Editing a minibinder against CsgB

The starting design is an 82-residue minibinder that lays two of its strands alongside the last two strands of its target, the curli production assembly protein CsgB from Pseudomonadaceae. None of these binders has been made or tested; all structures and binding effects are predictions.

Target sequence: MDRLALFRRGLLAALLLTGHASLHAADLLDNADLAESSFSIVNPAVLALELPSGQTAQVLQQGNDNLAELSQIGEHQLASIVQQGSDQQAFILQQGENQLASILQIGQGNMAAITQIGSDNQAAIAQMGANNNASIEQLGSGLSSSVIQYGSGQHIQIVQHY

Starting binder: MEIEAEHESENGIRLRLILDDGRTIEARLSPDSEEGRELIERFFEEFIEEAEEAEENGAEWLEVTVEDENGNFIAARIRIRR

The predicted pose of the binder on its target:
């Protein structure tokens, strides 16, 4: 096998960290059996990751004590988390294939969670303000929804099921 | 389309759509404050109205946007037709 073929099997990542980051051992098994990766990132960081399985994760954190966690199981999963401010938490869980999740948090103490189990699902959460809580759960295929919160102290949960 | 709606406990609401193809959409909202209660009550009313209008018009998306007197708002956009 030449060097070009080996390069195609390698992990392609652009990782810029200004804070704490942890990577799970499952991130090293992307082509061996089950496509699975997960990340937990705290404080200011920039992460851009593209795996041979088609899993793509982007995290941009600006400010203090922002937590971003992503778990992608299966192929062609795209996740994006952008956090600007402090004490915010973002969680994305994708299981299946061809799913897109996006979280944007601007402010303080906001919490967002997206769970997608199935295929061809799309979800987006945007929170601007303080102490807002939003979650989207998609169980099925071809599901799409988004939530925007502006203000403070509002909790919303969307569940789409098929 | 069937719409199920109820107030949950003292401060929250639950809205559930049962679509013609068997899919369900559930929205659950709760506030941290009394001001937030007004916003959620407006969401309750607007969600039902928009769901009924979307059924009449055959719309692909259910879109709900509510705003209170202080400029706080919640917007949700949910695909209801493939």
């Amino acid at each position: 096998m030449d060097r070009l073929a080996l390069f195609r099997r390698g992990l392609l990542a652009a990782l810029l960290l200004t804070g704490h980051a942890s990577l799970h051992a499952a991130d090293l098994l992307d082509n061996a059996d089950l496509a699975e990766s997960s990340f937990s990132i705290v404080n200011p960081a920039v992460l851009a990751l593209e795996l041979p399985s088609g899993q793509t994760a982007q995290v941009l954190q600006q400010g203090n004590d922002n937590l971003a966690e992503l778990s992608q199981i299966g192929e062609h999963q795209l996740a994006s988390i952008v956090q600007q401010g402090s004490d915010q938490q973002a969680f994305i869980l994708q299981q299946g294939e061809n799913q897109l999740a996006s979280i944007l948090q601007i402010g303080q103490g906001n919490m967002a969670a997206i769970t997608q189990i199935g295929s061809d699902n799309q979800a987006a959460i945007a929170q601007m303000g303080a102490n807002n809580n939003a979650s989207i759960e998609q169980l099925g295929s071809g599901l799409s929804s988004s939530v925007i919160q502006y203000g403070s102290g509002q909790h919303i949960q969307i569940v789409q099921h098929y | 389309m069937e719409i199920e709606a109820e107030h949950e406990s003292e401060n929250g609401i639950r809205l559930r759509l049962i679509l013609d193809d068997g899919r369900t959409i559930e929205a659950r909202l709760s506030p941290d404050s009394e001001e937030g209660r007004e916003l959620i009550e407006r969401f309750f009313e607007e969600f039902i109205e928009e769901a009924e209008e979307a059924e009449e018009n055959g719309a692909e998306w259910l879109e709900v946007t509510v705003e209170d007197e202080n400029g706080n708002f919640i917007a949700a956009r949910i695909r209801i037709r493939r």

Residues numbered above 82 belong to the target, and lower numbers to the binder unless stated otherwise. On binder strand 3, Thr24, Glu26, Arg28 and Ser30 pair through backbone hydrogen bonds with His161, Val159, Gln157 and His155. On strand 5, Phe73, Ala75, Arg77 and Arg79 pair likewise with Tyr150, Ile148, Ser146 and Ser144. Side chains alternate direction along a strand, so Leu29, Ile74 and Ile78 pack against the target on the opposite side. Each round edits the reference, the best design so far, and is judged against it.

Round 1. Q: His7 has no lasting target contact, Arg23 rests on Tyr162, Ile74 on Gln154, and Arg82 hydrogen-bonds to the Ser141 backbone. What does H7Y/R23Q/I74A/R82H do? A: It scores below the reference. Gln23 meets Leu143 and Tyr162, His82 meets Gly142 and Tyr162, and Tyr7 stays clear. Ala74 only grazes the target. Lost packing or the lost Ser141 bond could matter, but neither is tested alone.

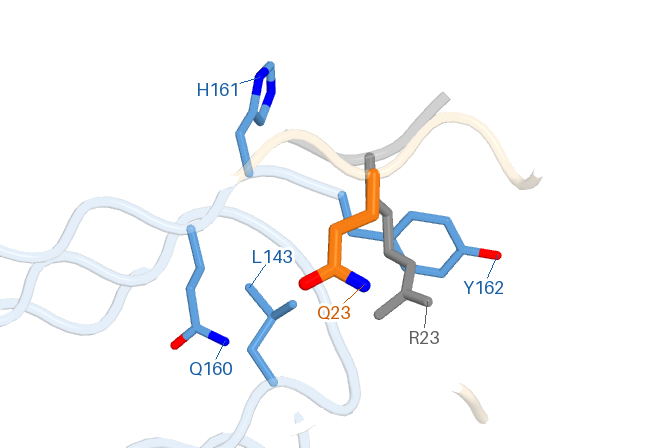
R23Q beside target Leu143 and Tyr162, with the old side chain gray, the new one orange and target residues blue. In every panel, a dashed line is a polar contact in that particular model; the text follows the consensus of the predictions, so the two can differ.

Round 2. Q: Ile25 brushes Val159 and Gln160, Arg28 pairs with Gln157, and Ala76 brushes Ser146 and Val147. How does I25L/R28M/A76D fare? A: Far below the reference. No reliable complex is predicted, so new contacts are unknown. One plausible cause is the charge of Asp76 beside hydrophobic Val147.

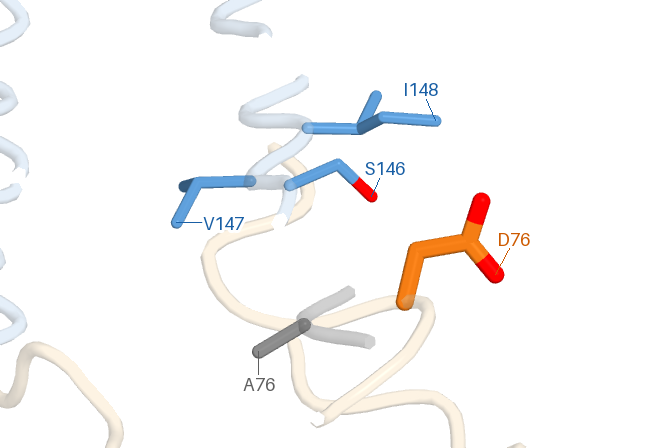
A76D near target Ser146, Val147 and Ile148.

Round 3. Q: Thr24 pairs with His161, while Gln154 is grazed by Ile40, on helix 1, and contacted by Ile74. What follows from T24S/I40N/I74F? A: The variant scores far below the reference. Its placement is uncertain. Phenylalanine may crowd the interface, or asparagine may unsettle the helix.

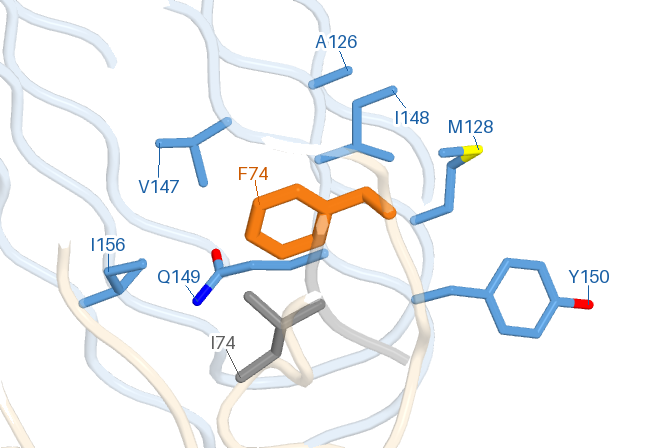
I74F among target Met128, Val147, Gln149 and Ile156.

Round 4. Q: Helix residue Phe43 skims Ile156, Phe73 lies against Ile148 and Tyr150, and Ile74 against Gln154. Where does F43V/F73M/I74L land? A: It scores far below the reference. Met73 keeps the old contacts, Leu74 adds Ile156, and Val43 loses touch. These contacts hardly explain the drop; a smaller residue 43 might leave a cavity in the binder.

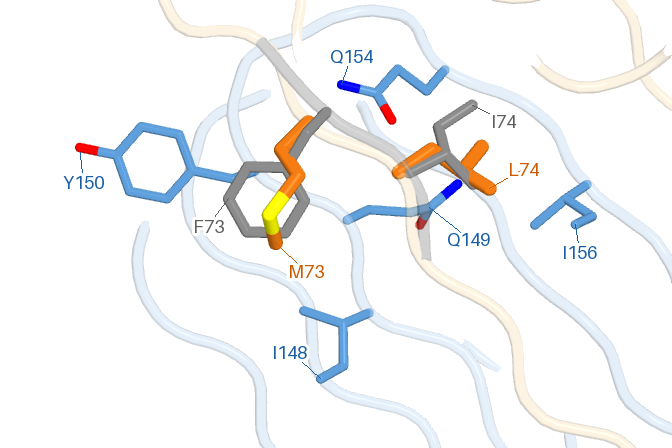
F73M/I74L with target Ile148, Tyr150, Gln154 and Ile156.

Round 5. Q: Arg28 pairs with Gln157, Leu29 presses on Ile156, helix residue Leu39 grazes Gln154, and Phe73 covers Ile148 and Tyr150. What about R28M/L29F/L39N/F73L? A: The result is far below the reference, with no dependable docking. A rigid ring may fit poorly against Ile156, and Asn39 may weaken the helix.

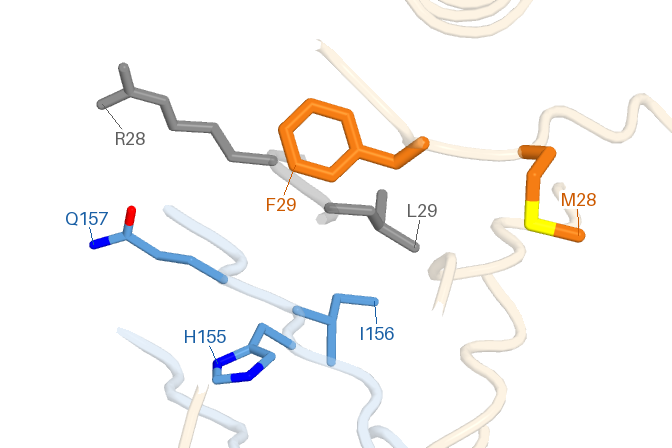
R28M/L29F beside target His155, Ile156 and Gln157.

Round 6. Q: Thr24, Ala75 and Arg77 pair with His161, Ile148 and Ser146, and Arg82 bonds to Ser141. How does T24Y/A75W/R77Q/R82Y compare? A: This design scores below the reference. The strand pairing survives, Tyr24 adds packing and a hydrogen bond with His161, and Trp75 covers Ser146 and Ile148. Tyr82 gives up the Ser141 bond and merely brushes Tyr162. The cause is unclear, but extra contact evidently guarantees no gain.

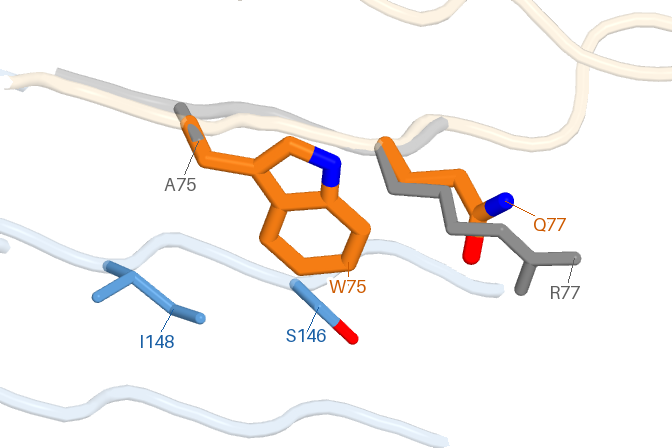
A75W/R77Q facing target Ser146 and Ile148.

Round 7. Q: Loop residue Asp21 skims Tyr162, Ile40 skims Gln154, and Ile74 leans on that same glutamine. What comes of D21L/I40M/I74V? A: It falls far below the reference. Met40 reaches Gln154 and Ile156, but Leu21 has no lasting contact, Val74 touches only lightly, and Asp32 loses its backbone bond and packing with Gly153. This end of the interface may be disturbed.

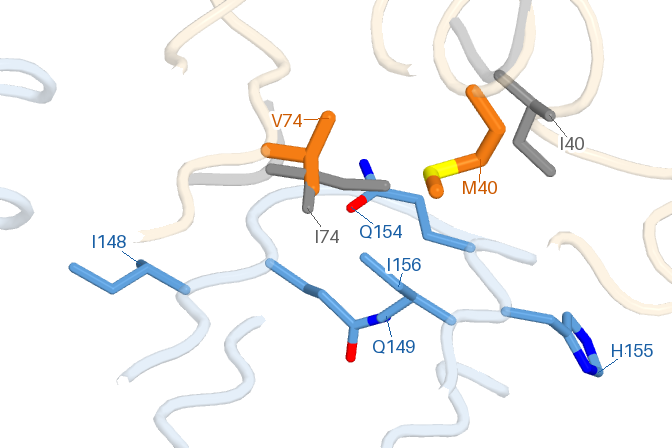
I40M/I74V around target Ile148, Gln149, Gln154 and Ile156.

Round 8. Q: Arg28 and Ala75 pair with Gln157 and Ile148, while loop residue Asp32 touches and hydrogen-bonds to both Gly153 and His155. What happens with R28K/D32K/A75S? A: The design scores far below the reference. No trustworthy arrangement emerges. Charge reversal at 32 is a suspect, since a lysine side chain cannot accept a hydrogen bond from histidine as aspartate can.

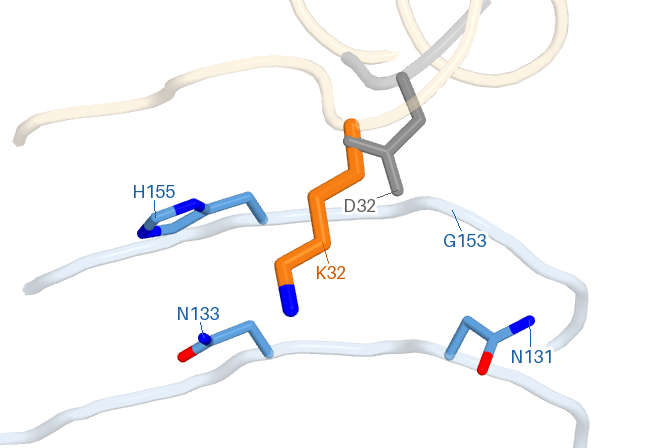
D32K near target Asn131, Asn133, Gly153 and His155.

Round 9. Q: Arg28, Leu29 and Asp32 engage Gln157, Ile156, and Gly153 with His155, respectively. How does R28I/L29P/D32H do? A: Far below the reference. The binder shifts: Ile28 still pairs with Gln157 and now rests against it, but Pro29 and His32 only graze His155. Proline lacks a backbone NH and suits strands poorly, so it may distort strand 3 just as the aspartate's bonds disappear.

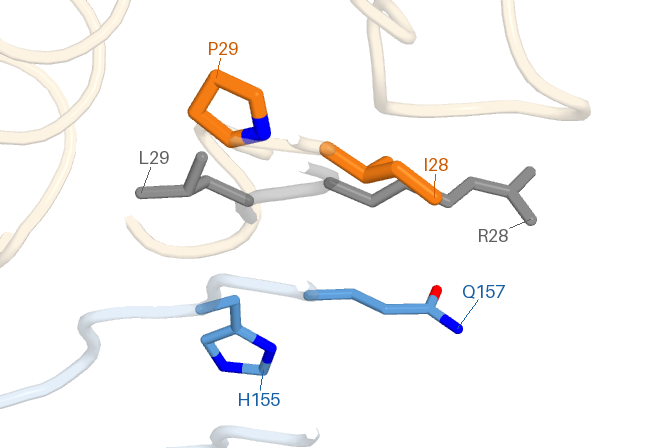
R28I/L29P beside target His155 and Gln157.

Round 10. Q: Thr24 pairs with His161, Arg28 with Gln157, and Phe73 sits on Ile148 and Tyr150. Where does T24I/R28E/F73W fall? A: It scores far below the reference. All those contacts persist, and Ile24 adds packing on His161, so the interface offers no explanation. Reversing the charge at 28, near Glu26, might contribute.

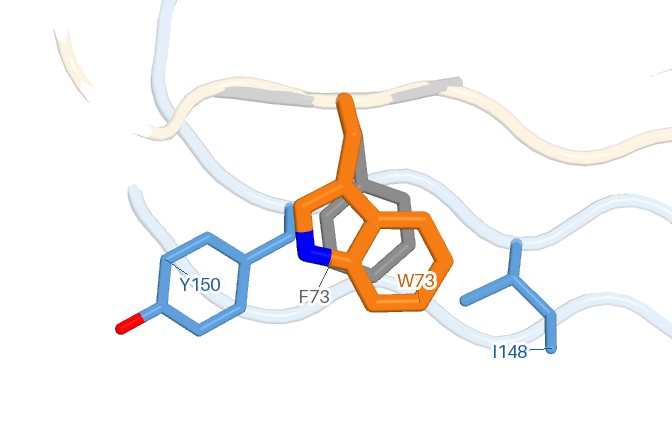
F73W against target Ile148 and Tyr150.

Round 11. Q: Gly22 grazes Tyr162, Leu29 rests on Ile156, and Ala75 pairs with Ile148. What is the effect of G22N/L29G/A75D? A: The variant comes in far below the reference and cannot be placed with confidence. Glycine removes the side chain that meets Ile156, and both glycine and aspartate are poor strand formers, so both pairings may suffer.

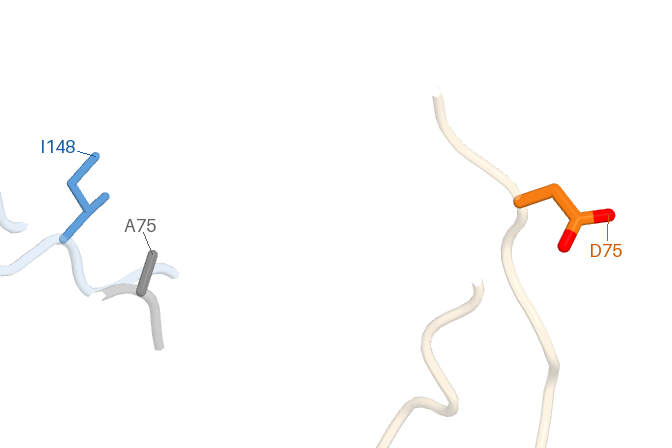
A75D next to target Ile148.

Round 12. Q: Ala27, on strand 3, lightly touches Gln157 and Ile158, Phe73 covers Ile148 and Tyr150, and Arg77 pairs with Ser146. What does A27I/F73R/R77F do? A: It scores above the reference and replaces it. Ile27 nestles against Ile156 and Ile158. Arg73 and Phe77 keep the backbone pairing, though the ring packing at 73 is gone. A branched, strand-favoring side chain filling a hydrophobic gap is a likely benefit, but the credit belongs to the set.

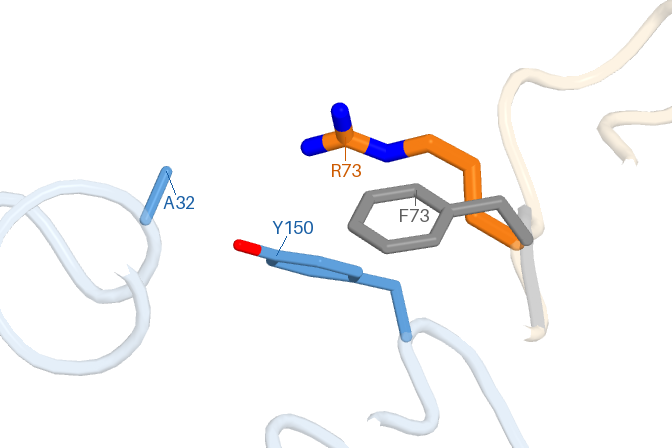
F73R with the target's Ala32 and Tyr150.

Round 13. Q: Glu26 and Arg28 pair with Val159 and Gln157, and Ile74 contacts Gln154. How does E26D/R28Q/I74R fare? A: This variant scores far below the reference. The prediction settles on no clear complex. Arg74 would bring a long, charged side chain near Ile156, and Asp26 may weaken the strand.

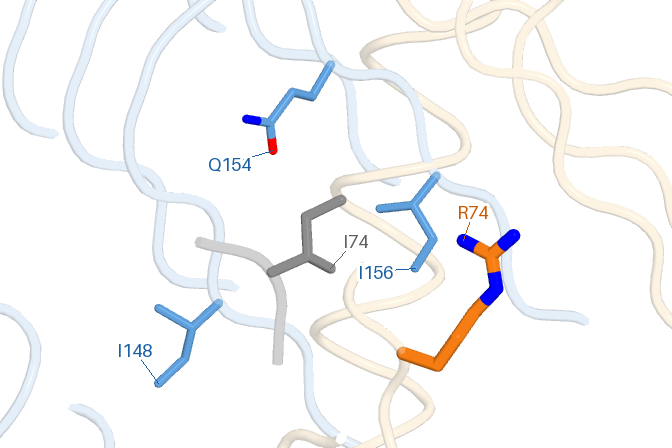
I74R near target Ile148, Gln154 and Ile156.

Round 14. Q: Arg23 rests on Tyr162, Leu29 on Ile156, Ala75 pairs with Ile148, and Arg82 now just brushes Ser141 and Tyr162. What about R23Q/L29M/A75S/R82H? A: It scores above the reference, and all its edits carry forward. Gln23 spans Leu143 and Tyr162, His82 meets Gly142, and Met29 and Ser75 preserve the old contacts. Elsewhere, Asp21 reaches Tyr162 and Asn72 bonds to the Ser152 backbone. Closer packing around Tyr162, or methionine's flexibility, may help. Every edit here except L29M also appears in a losing set, so the accompanying edits matter.

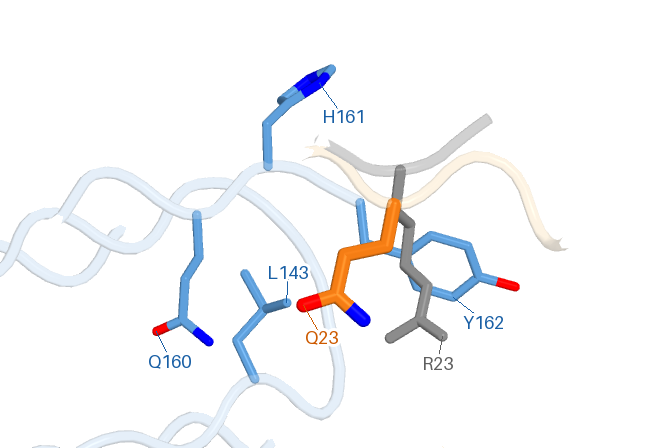
R23Q with target Leu143, Gln160, His161 and Tyr162.

Round 15. Q: Thr65, on strand 4, has no lasting target contact, Ile74 meets Gln154, and Ile78 meets Ser145 and Ile158. Where does T65E/I74A/I78V land? A: About level with the reference, which stays. Glu65 remains clear, Ala74 skims Ile148 and Gln154, and Val78 retains Ser145. Leu39 now lies against Gln154, perhaps compensating for the smaller residue 74.

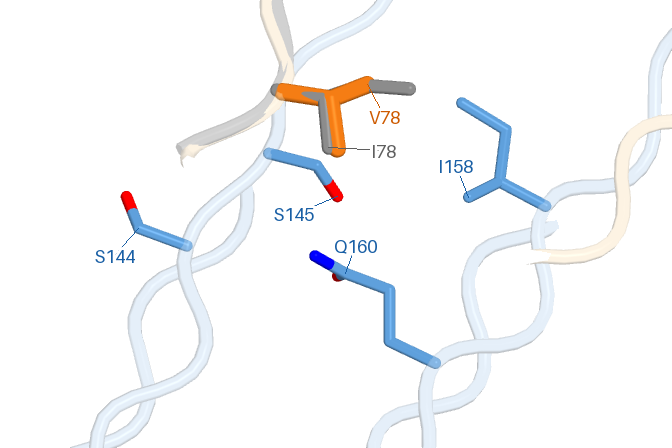
I78V beside target Ser144, Ser145, Ile158 and Gln160.

Round 16. Q: Neither loop residue Glu10 nor helix residue Phe44 steadily touches the target, while Ile78 meets Ser145 and Ile158. What follows from E10D/F44Y/I78V? A: The design scores above the reference and takes its place. Asp10 and Tyr44 stay off the interface, and Val78 touches it only lightly. Ile25 gains Gln160, Trp61 gains the target's Pro44, and Leu39 takes over Gln154 from Ile74. The edited residues' contacts do not explain the gain; subtle repacking might.

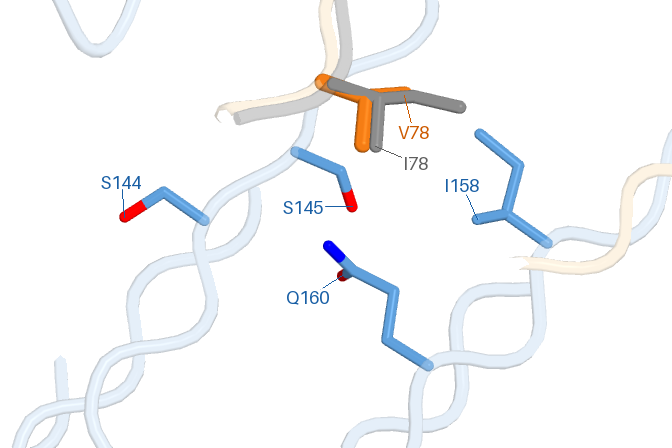
I78V among target Ser144, Ser145, Ile158 and Gln160.

Round 17. Q: Glu26 pairs with Val159, Ile27 presses on Ile156 and Ile158, and Arg73 bonds through its backbone to Tyr150 and Gln154. How does E26D/I27G/R73K compare? A: It scores far below the reference. Asp26 and Lys73 keep their strand pairing, with Lys73 resting on Tyr150 but losing the Gln154 bond. Gly27 merely grazes Gln157. Emptying the hydrophobic space at 27 is a likely cost, consistent with round 12.

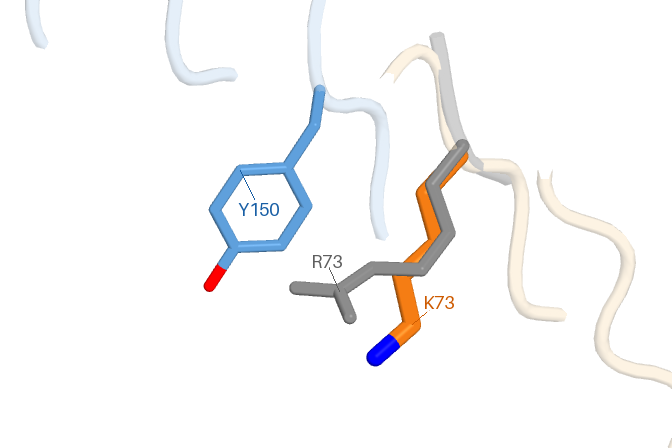
R73K beside target Tyr150.

Round 18. Q: Gln23 spans Leu143 and Tyr162, Asp32 engages Gly153 and His155, and Arg73 bonds to Tyr150 and Gln154. What comes of Q23A/D32P/R73D? A: The result is far below the reference. The binder docks differently, with Ala23 on Gln154, Pro32 on Gly142, Leu143 and Tyr162, and Asp73 paired with His161. Its ends have effectively swapped, suggesting that the replaced side chains help set its orientation.

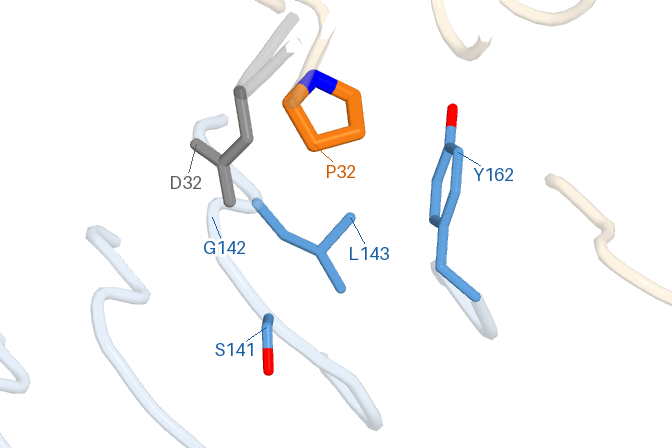
D32P near target Gly142, Leu143 and Tyr162.

The best design comes from round 16 and carries E10D/R23Q/A27I/L29M/F44Y/F73R/A75S/R77F/I78V/R82H. It scores far above the start, and its interface is predicted with confidence.

Final binder: MEIEAEHESDNGIRLRLILDDGQTIEIRMSPDSEEGRELIERFYEEFIEEAEEAEENGAEWLEVTVEDENGNRISAFVRIRH

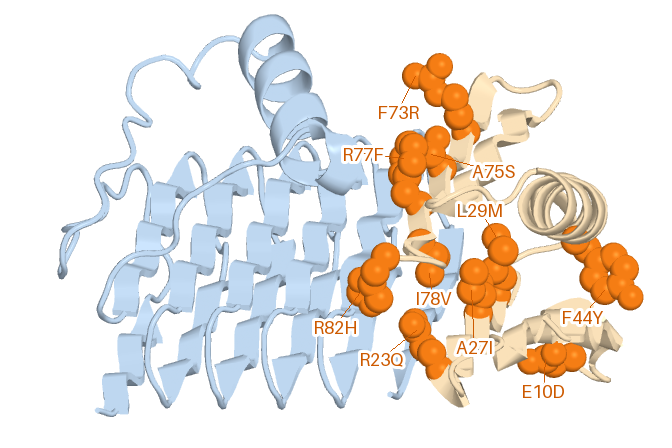
The final complex, with the target pale blue, the binder pale orange and side chains that differ from the start as orange spheres.

The predictions favor a binder that pairs backbone to backbone along both target strands, through positions 24, 26, 28 and 30 and through 73, 75, 77 and 79. They favor hydrophobic side chains of suitable size between those strands: isoleucine at 27 against Ile156 and Ile158, and methionine or leucine at 29 against Ile156. Ile74 also meets Ile156, although alanine is tolerated there in one setting. Polar residues suit the ends, with Asp32 bonding to His155, Asn72 to the Ser152 backbone, and Asp21, Gln23 and His82 gathered around Tyr162, Leu143 and Gly142. Position 73 need not be aromatic. Arg28 is worth keeping, since every set that replaces it scores far lower, though its contacts do not show why.

Because the edits always come in groups, each warning is an inference. The predictions disfavor glycine or proline within strand 3, a ring at 29, aspartate within the paired strands, an aromatic or charged residue at 74, and the loss of Asp32. They favor intact strands and a snug fit over Ile156 and Ile158 more than added bulk at the pairing positions.